Biochemist: The site on competence protein ComFB, from Bacillota, is mostly helical and mixes greasy side chains with acids and lysines. How does a nanobody cover the former while satisfying the latter?

The target sequence is MVVNYMEEIVENYLNNVLKTDKTYADTCKCSSCMDDMMAKALNNLKPYYITTKKGEIFAEYSSLETQHQAEVITEVIKAIEFVTKNKKHQ

The starting nanobody is QVQLVETGGGLVQAGGSLRLSCVASGGLSSIVLAGWFRQAPGKERDFVAGIVIRGGYTYYQDSVKGRFTISRDNAKNTVYLQMNSLKPEDTAVYYCKALELIDRRRFRYEDVWGRGTLVTVSS

Structure prediction before any mutation:
């Protein structure tokens, strides 16, 4: 099975930022807004496609997250700001 | 556009502490993210720590977790890196970086870098 490792990394940081950052306490977290934030962030990051094998997934996940942490969080923050300003639910 | 000036670098013995300061000209109000990167001789510039300015969310490279703390003081327009339990491997030029929002209508951001401050950790 081919997967984009960036999807898991982005989802983890998006959830963590929305849960812990006081700026975003009132940000809409419905499935539509979450999908929009995910899409916006992922469209501004290079995908990293891999085949799913236990050993390969573990090693590549750790290495990719370490190398790109700052870039991923940057695009997550930009995505939250973009989706929040373009209010799809209101 | 903001300008960033780092201070607080110097020579310190292993196990010691330093506090780096990054002063933003024009203040922190246009800065979305700030952080510290470092470059050791012969190596690429590596991420160290970052902070979301408005909400205070912090994130760290694994090698510095528990030893380094990033913070900010909006009244002083300053981002700090408190570095404790320093090791010779922490020797590097430390750079402050900020993500500045320069056009809110168009969602345009720019990276701003400081000139760096040298930290040397002797054994």
């Amino acid at each position: 099975m081919v997967v984009n490792y960036m999807e898991e990394i982005v989802e983890n940081y998006l959830n963590n930022v929305l849960k812990t950052d006081k700026t975003y306490a009132d940000t809409c977290k419905c499935s539509s807004c979450m999908d929009d934030m995910m899409a916006k962030a992922l469209n501004n990051l290079k995908p990293y496609y891999i085949t799913t094998k236990k050993g390969e997934i573990f090693a590549e996940y750790s290495s990719l997250e370490t190398q790109h942490q700052a870039e991923v969080i940057t695009e997550v923050i930009k995505a939250i700001e973009f989706v929040t300003k373009n209010k799809k639910h209101q | 556009q903001v300008q960033l000036v780092e201070t607080g670098g110097g020579l310190v013995q292993a196990g010691g502490s330093l506090r780096l300061s990054c002063v933003a000209s024009g203040g922190l109000s246009s800065i979305v993210l700030a952080g510290w990167f470092r470059q050791a001789p012969g190596k690429e510039r590596d991420f160290v720590a970052g902070i979301v300015i408005r909400g205070g969310y912090t994130y760290y490279q694994d090698s510095v977790k528990g030893r380094f703390t990033i913070s900010r003081d909006n009244a002083k327009n300053t981002v700090y890196l408190q570095m404790n339990s320093l090791k010779p491997e922490d020797t590097a030029v430390y750079y402050c970086k900020a993500l500045e929002l320069i056009d809110r209508r168009r969602f345009r951001y720019e990276d701003v870098w400081g000139r760096g401050t040298l930290v040397t950790v002797s054994s």

Structural biologist: Every structure and outcome here is a computed prediction, and real binding may differ. Numbering is sequential along each chain, not by an antibody scheme.

Biochemist: Would ordering the nanobody with p.Arg54Lys and p.Gly56Arg give me a better binder?

Structural biologist: No, a much worse one is predicted, with no reliable pose. In CDR2, Arg54 rests on target Thr23 and pairs with target Glu81, while Gly56 grazes target Asp21. Either the shorter lysine or the added bulk could be responsible.

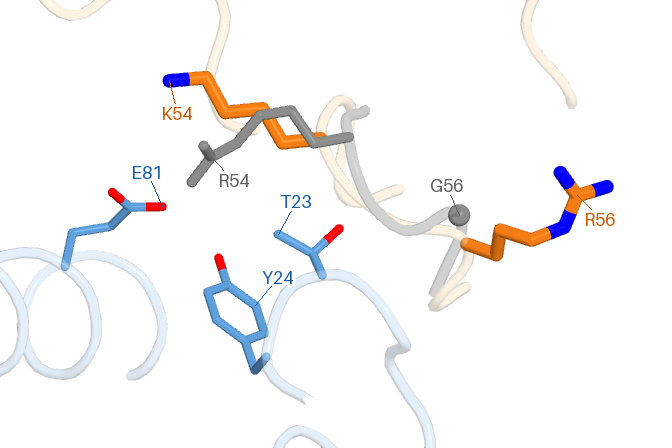
Mutations p.Arg54Lys and p.Gly56Arg near target Thr23 and Glu81, with old side chains gray, new ones orange and target residues blue. Only one of the repeated predictions is pictured each time, with dashes for its possible hydrogen bonds; the text counts only contacts that most of the models share.

Biochemist: What is the expected outcome of p.Val32Trp with p.Tyr57Trp?

Structural biologist: Probably greatly diminished binding, with no dependable placement. Val32 in CDR1 brushes target Ile77, and Tyr57 in CDR2 lies against target Asn16, Val17 and Asp21. One or both indoles may not fit.

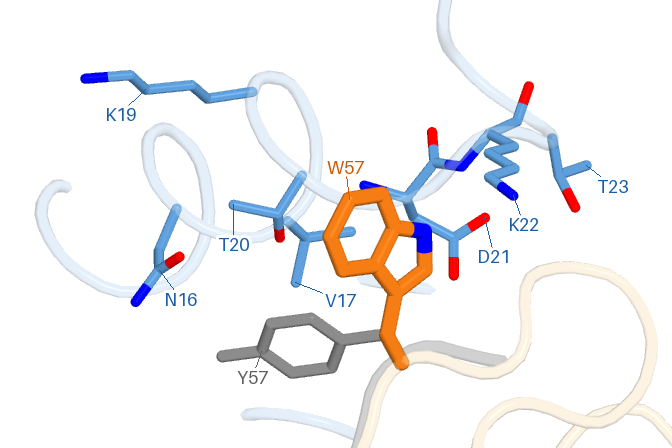
Mutation p.Tyr57Trp, laid onto the earlier pose, near target Asn16, Val17 and Asp21.

Biochemist: Do p.Arg54Trp, p.Gly55Asp and p.Tyr57Arg leave binding unchanged?

Structural biologist: No, predicted binding drops sharply, and the pose becomes uncertain. The mutant removes Arg54's salt bridge and Tyr57's ring, and alters Gly55, whose backbone hydrogen-bonds to target Thr23. I cannot separate those effects.

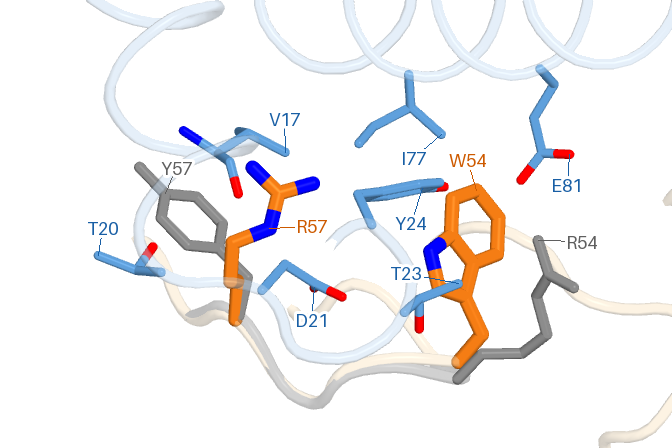
Mutations p.Tyr57Arg and p.Arg54Trp, laid onto the earlier pose, near target Asp21, Thr23 and Glu81.

Biochemist: True or false: p.Tyr57Leu, p.Leu101Arg and p.Arg105Glu would cost some binding.

Structural biologist: False; predicted binding improves, making this the running best. Leu57 still packs against target Val17 and Asp21, but loses the contact with target Asn16 and the backbone hydrogen bond to Asp21. In CDR3, neither old residue had a steady partner. Now Arg101 forms a salt bridge with target Glu81, Glu105 grazes target Lys85, and the binder's Tyr109 gains a hydrogen bond to Glu81. Better charge matching plausibly helps, though no mutation is isolated.

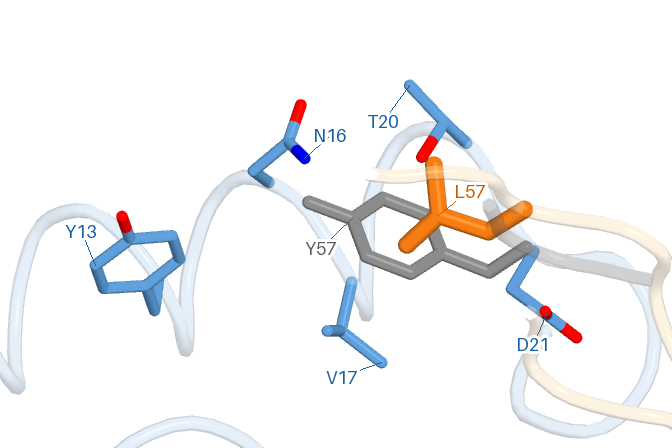
Mutation p.Tyr57Leu beside target Asn16, Val17 and Asp21.

Biochemist: Would adding p.Leu33Tyr and p.Arg101Lys give me a better binder?

Structural biologist: No, it is predicted to be far worse, without a trustworthy pose. Leu33 in CDR1 covers target Ile73, Thr74 and Ile77. Tyrosine's hydroxyl may suit that patch poorly, or lysine may not reproduce arginine's pairing with target Glu81.

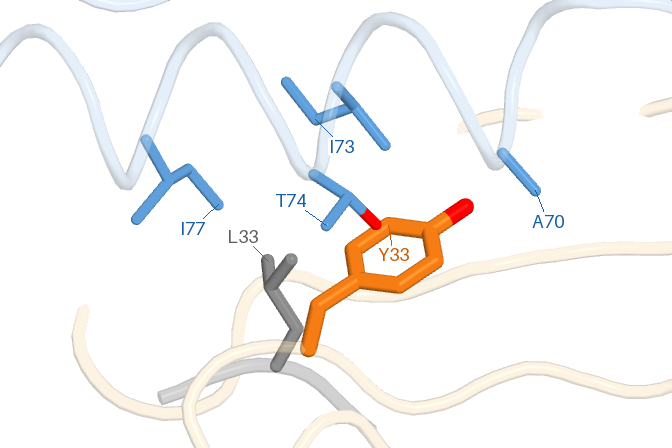
Mutation p.Leu33Tyr beside target Ile73, Thr74 and Ile77.

Biochemist: What should I expect from p.Gly55Pro with p.Tyr59Met?

Structural biologist: Probably much weaker binding, with no settled pose. Proline restricts the backbone that bonds to target Thr23, and methionine replaces a CDR2 ring lying on target Gln69 and Ile73. Either could matter.

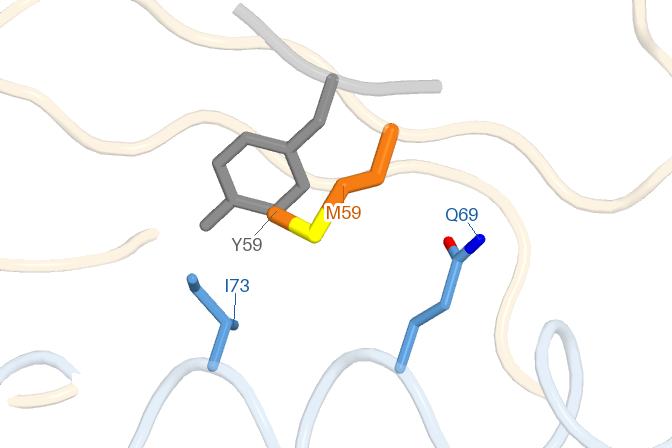
Mutation p.Tyr59Met beside target Gln69 and Ile73.

Biochemist: Is binding unchanged by p.Gly56Val and p.Leu99Arg?

Structural biologist: No, predicted binding falls steeply, and no clear pose emerges. Leu99 in CDR3 sits against target Thr74 and Lys78, so arginine may meet a like charge. Valine could also strain the loop at 56.

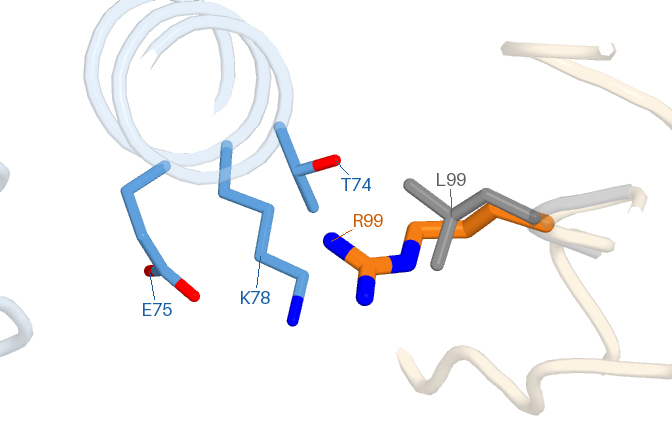
Mutation p.Leu99Arg, laid onto the earlier pose, near target Thr74, Glu75 and Lys78.

Biochemist: True or false: p.Leu33Arg and p.Tyr59Lys would lose binding.

Structural biologist: True, a large loss is predicted, and the placement is unreliable. Both original side chains touch target Ile73, and burying charges against that hydrocarbon is probably costly.

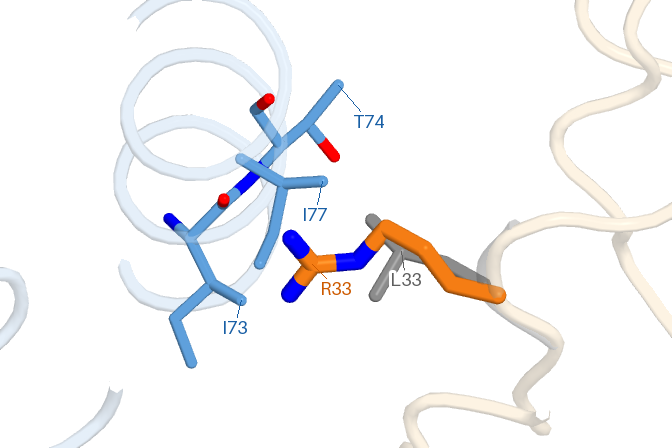
Mutation p.Leu33Arg, laid onto the earlier pose, near target Ile73, Thr74 and Ile77.

Biochemist: Would p.Val52Tyr, p.Gly55His and p.Tyr59Leu give me a better binder?

Structural biologist: No, a far poorer one is expected, with no credible pose. Val52 in CDR2 touches target Asp21, where tyrosine may be too large. But Gly55 and Tyr59's ring also go, so the cause is unclear.

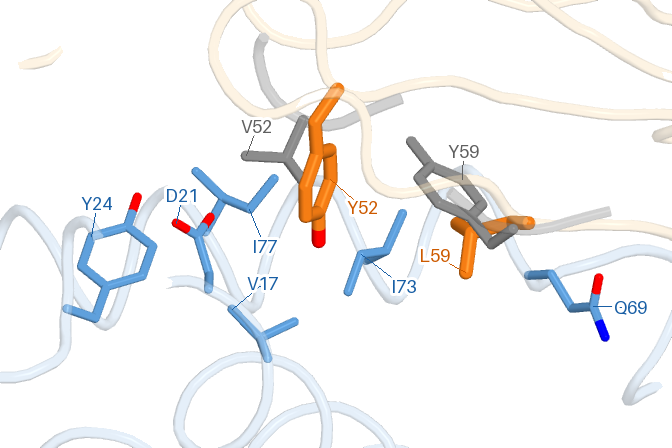
Mutations p.Val52Tyr and p.Tyr59Leu near target Asp21, Gln69 and Ile73.

Biochemist: What is the expected outcome of p.Leu57Tyr, p.Glu105Arg and p.Tyr109Phe?

Structural biologist: Probably diminished binding. Tyr57 regains its old contacts, but Arg105 has no steady partner, and Leu33 loses target Ile73. Phe109 still packs on target Lys78, yet lacks the hydroxyl that bonded to target Glu81. Since Arg101 remains, it appears insufficient by itself to preserve the gain.

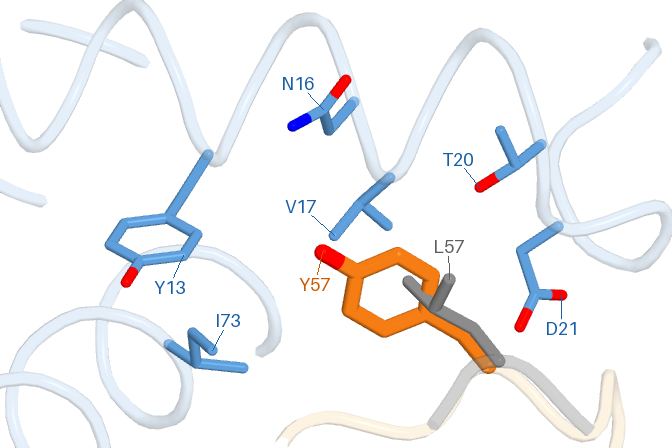
Mutation p.Leu57Tyr beside target Asn16, Val17 and Asp21.

Biochemist: Does p.Val52Asn leave binding unchanged?

Structural biologist: No, predicted binding goes up, and this becomes the running best. Valine merely touches target Asp21, whereas asparagine hydrogen-bonds to it, so a small donor seems to suit that acid. The binder's Tyr59 also trades target Gln69 for target Tyr13, and its Tyr60 gains a backbone hydrogen bond to Gln69.

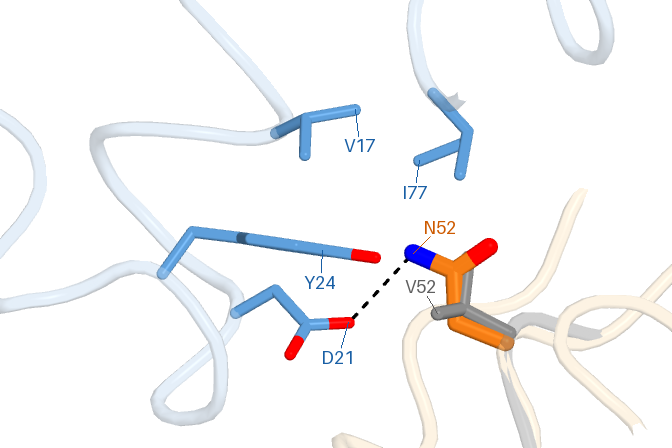
Mutation p.Val52Asn beside target Val17, Asp21 and Tyr24.

Biochemist: True or false: p.Leu33Trp would cost some binding.

Structural biologist: False; it gains predicted binding and is carried forward. Leucine by now touches target Ile73 and Thr74. Tryptophan keeps Ile73, reaches target Ala70 and hydrogen-bonds to Thr74, so its broad nonpolar face and ring NH probably both help. Meanwhile Val32 settles onto target Ile77, and Leu99 loses target Lys78.

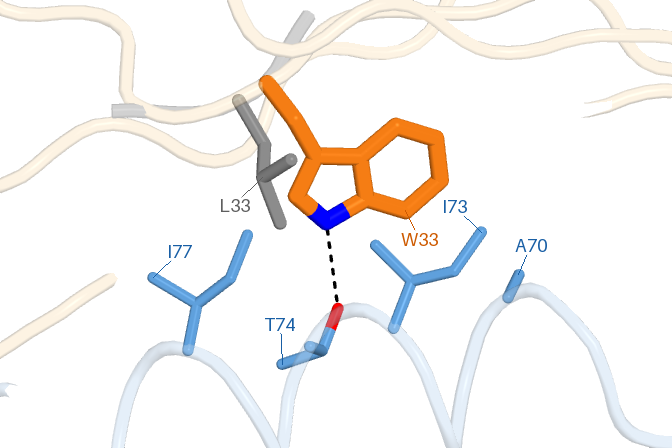
Mutation p.Leu33Trp beside target Ala70, Ile73 and Thr74.

Biochemist: Would ordering p.Gly56Asn improve on the running best?

Structural biologist: No, the prediction is much worse. Glycine grazes target Asp21, but asparagine finds no steady partner. Gly55 loses its hydrogen bond to target Thr23, and framework Phe47 loses target Ile73. The loop may need glycine's backbone freedom, which also fits the arginine and valine mutants at 56.

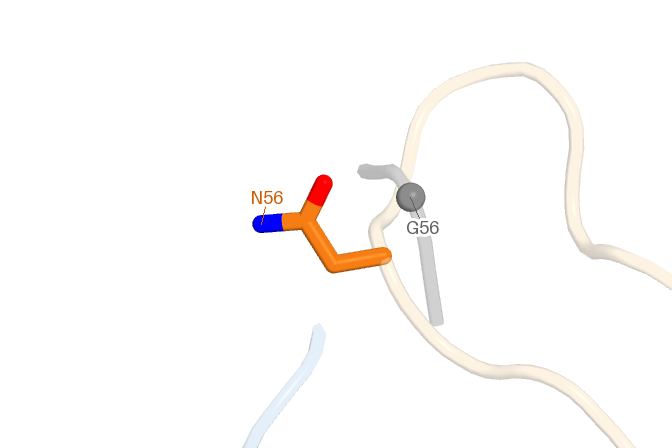
Mutation p.Gly56Asn, with no target residue close enough to be drawn.

Biochemist: What should I expect from p.Trp33Ser, p.Gly55Arg and p.Leu57Trp?

Structural biologist: Probably a severe loss of binding, with the pose in doubt. Serine gives up tryptophan's coverage of target Ala70 and Ile73, while the larger residues may crowd the target around Asp21 and Thr23.

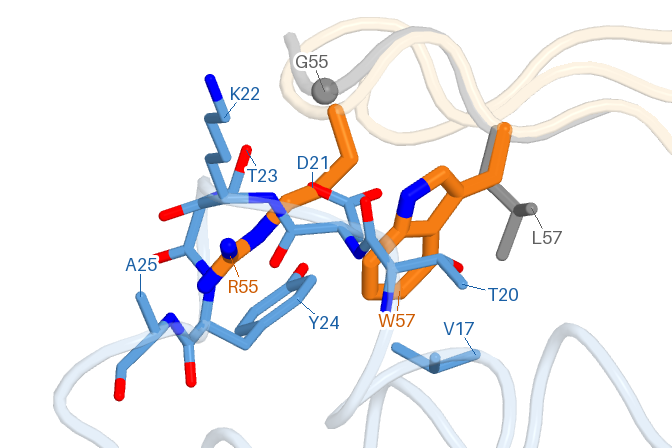
Mutations p.Leu57Trp and p.Gly55Arg, laid onto the earlier pose, near target Val17, Asp21 and Thr23.

Biochemist: Does p.Gly55Arg alone leave binding unchanged?

Structural biologist: No, predicted binding falls heavily, and no convincing pose remains. This mutation is sufficient by itself. Bonding to target Thr23 may require a close approach or backbone shape that glycine allows, consistent with every substitution here so far.

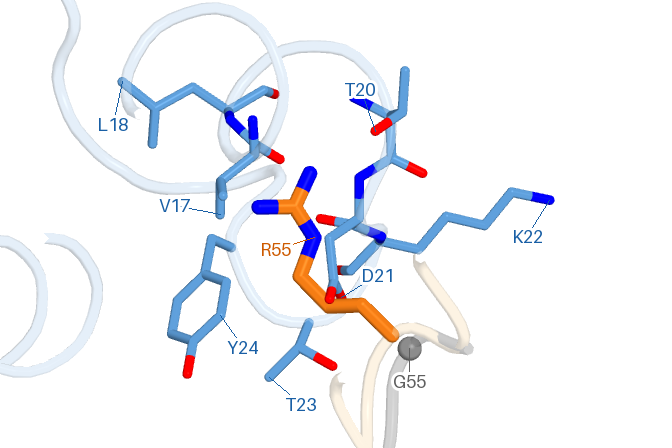
Mutation p.Gly55Arg, laid onto the earlier pose, near target Asp21, Lys22 and Thr23.

Biochemist: True or false: p.Gly55Ser, p.Leu57Tyr and p.Arg101Trp would cost binding.

Structural biologist: True, the predicted loss is large, with no secure placement. Even serine may disturb the loop at target Thr23, but the mutant also changes the packing on target Val17 and removes Arg101's salt bridge to target Glu81.

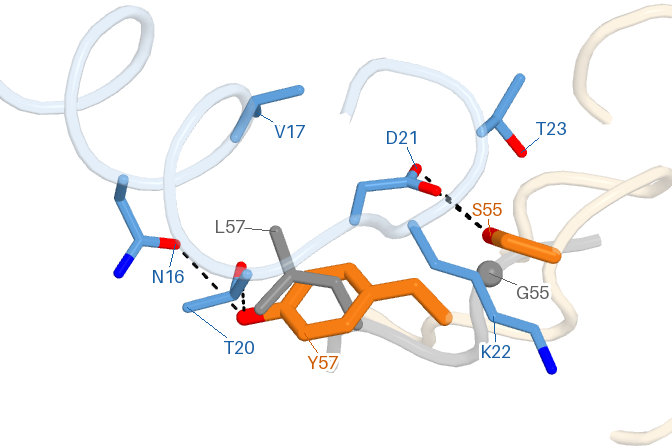
Mutations p.Leu57Tyr and p.Gly55Ser near target Val17, Asp21 and Thr23.

Biochemist: Would p.Val32Ala with p.Arg104Pro give me a better binder?

Structural biologist: Yes, a better one is predicted, and both are kept. Alanine only skims target Ile77, where valine packed, and neither arginine nor proline at 104 in CDR3 has a steady partner. The contacts don't explain this gain.

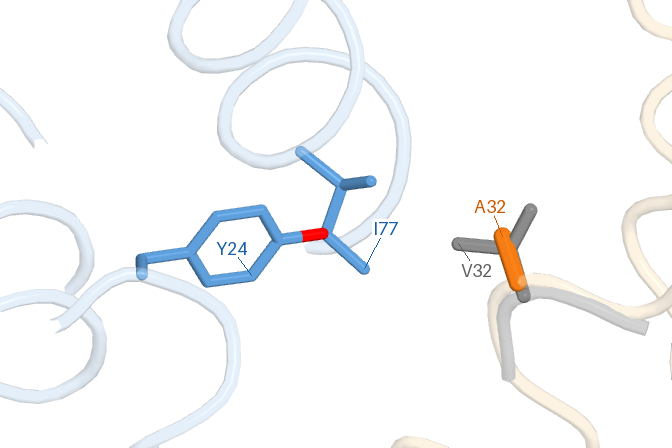
Mutation p.Val32Ala near target Tyr24 and Ile77.

Biochemist: Which design is best overall?

Structural biologist: That last mutant, with a confidently modelled interface and predicted binding far better than at the start.

Its sequence is QVQLVETGGGLVQAGGSLRLSCVASGGLSSIAWAGWFRQAPGKERDFVAGINIRGGLTYYQDSVKGRFTISRDNAKNTVYLQMNSLKPEDTAVYYCKALERIDPERFRYEDVWGRGTLVTVSS

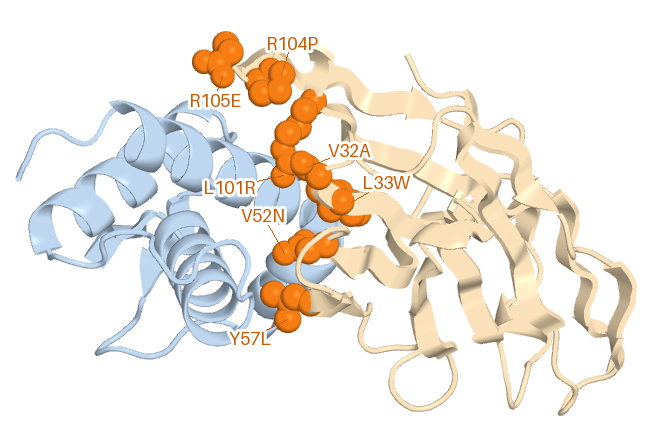
The final complex, with the target pale blue, the binder pale orange and side chains that differ from the start as orange spheres.

Biochemist: So what does this target want from a binder?

Structural biologist: The predictions favor broad aromatic cover over the target's Ala70, Ile73 and Ile77, supplied by Trp33, which also bonds to target Thr74. Framework Phe37 and Phe47 pack alongside, with Tyr59 against target Tyr13 and Ile73, and Leu99 on Thr74.

In CDR2, they favor a small donor, Asn52, for target Asp21, leucine at 57 against target Val17, and glycines at 55 and 56. In CDR3, they favor complementary partners: Arg101 and Tyr109's hydroxyl for target Glu81, Glu105 forming a salt bridge with target Lys85, and Phe107 against target Phe82.

They argue against replacing either glycine and, less directly because those mutations came in groups, against positive charges at 33, 59 or 99 and tryptophan at 57.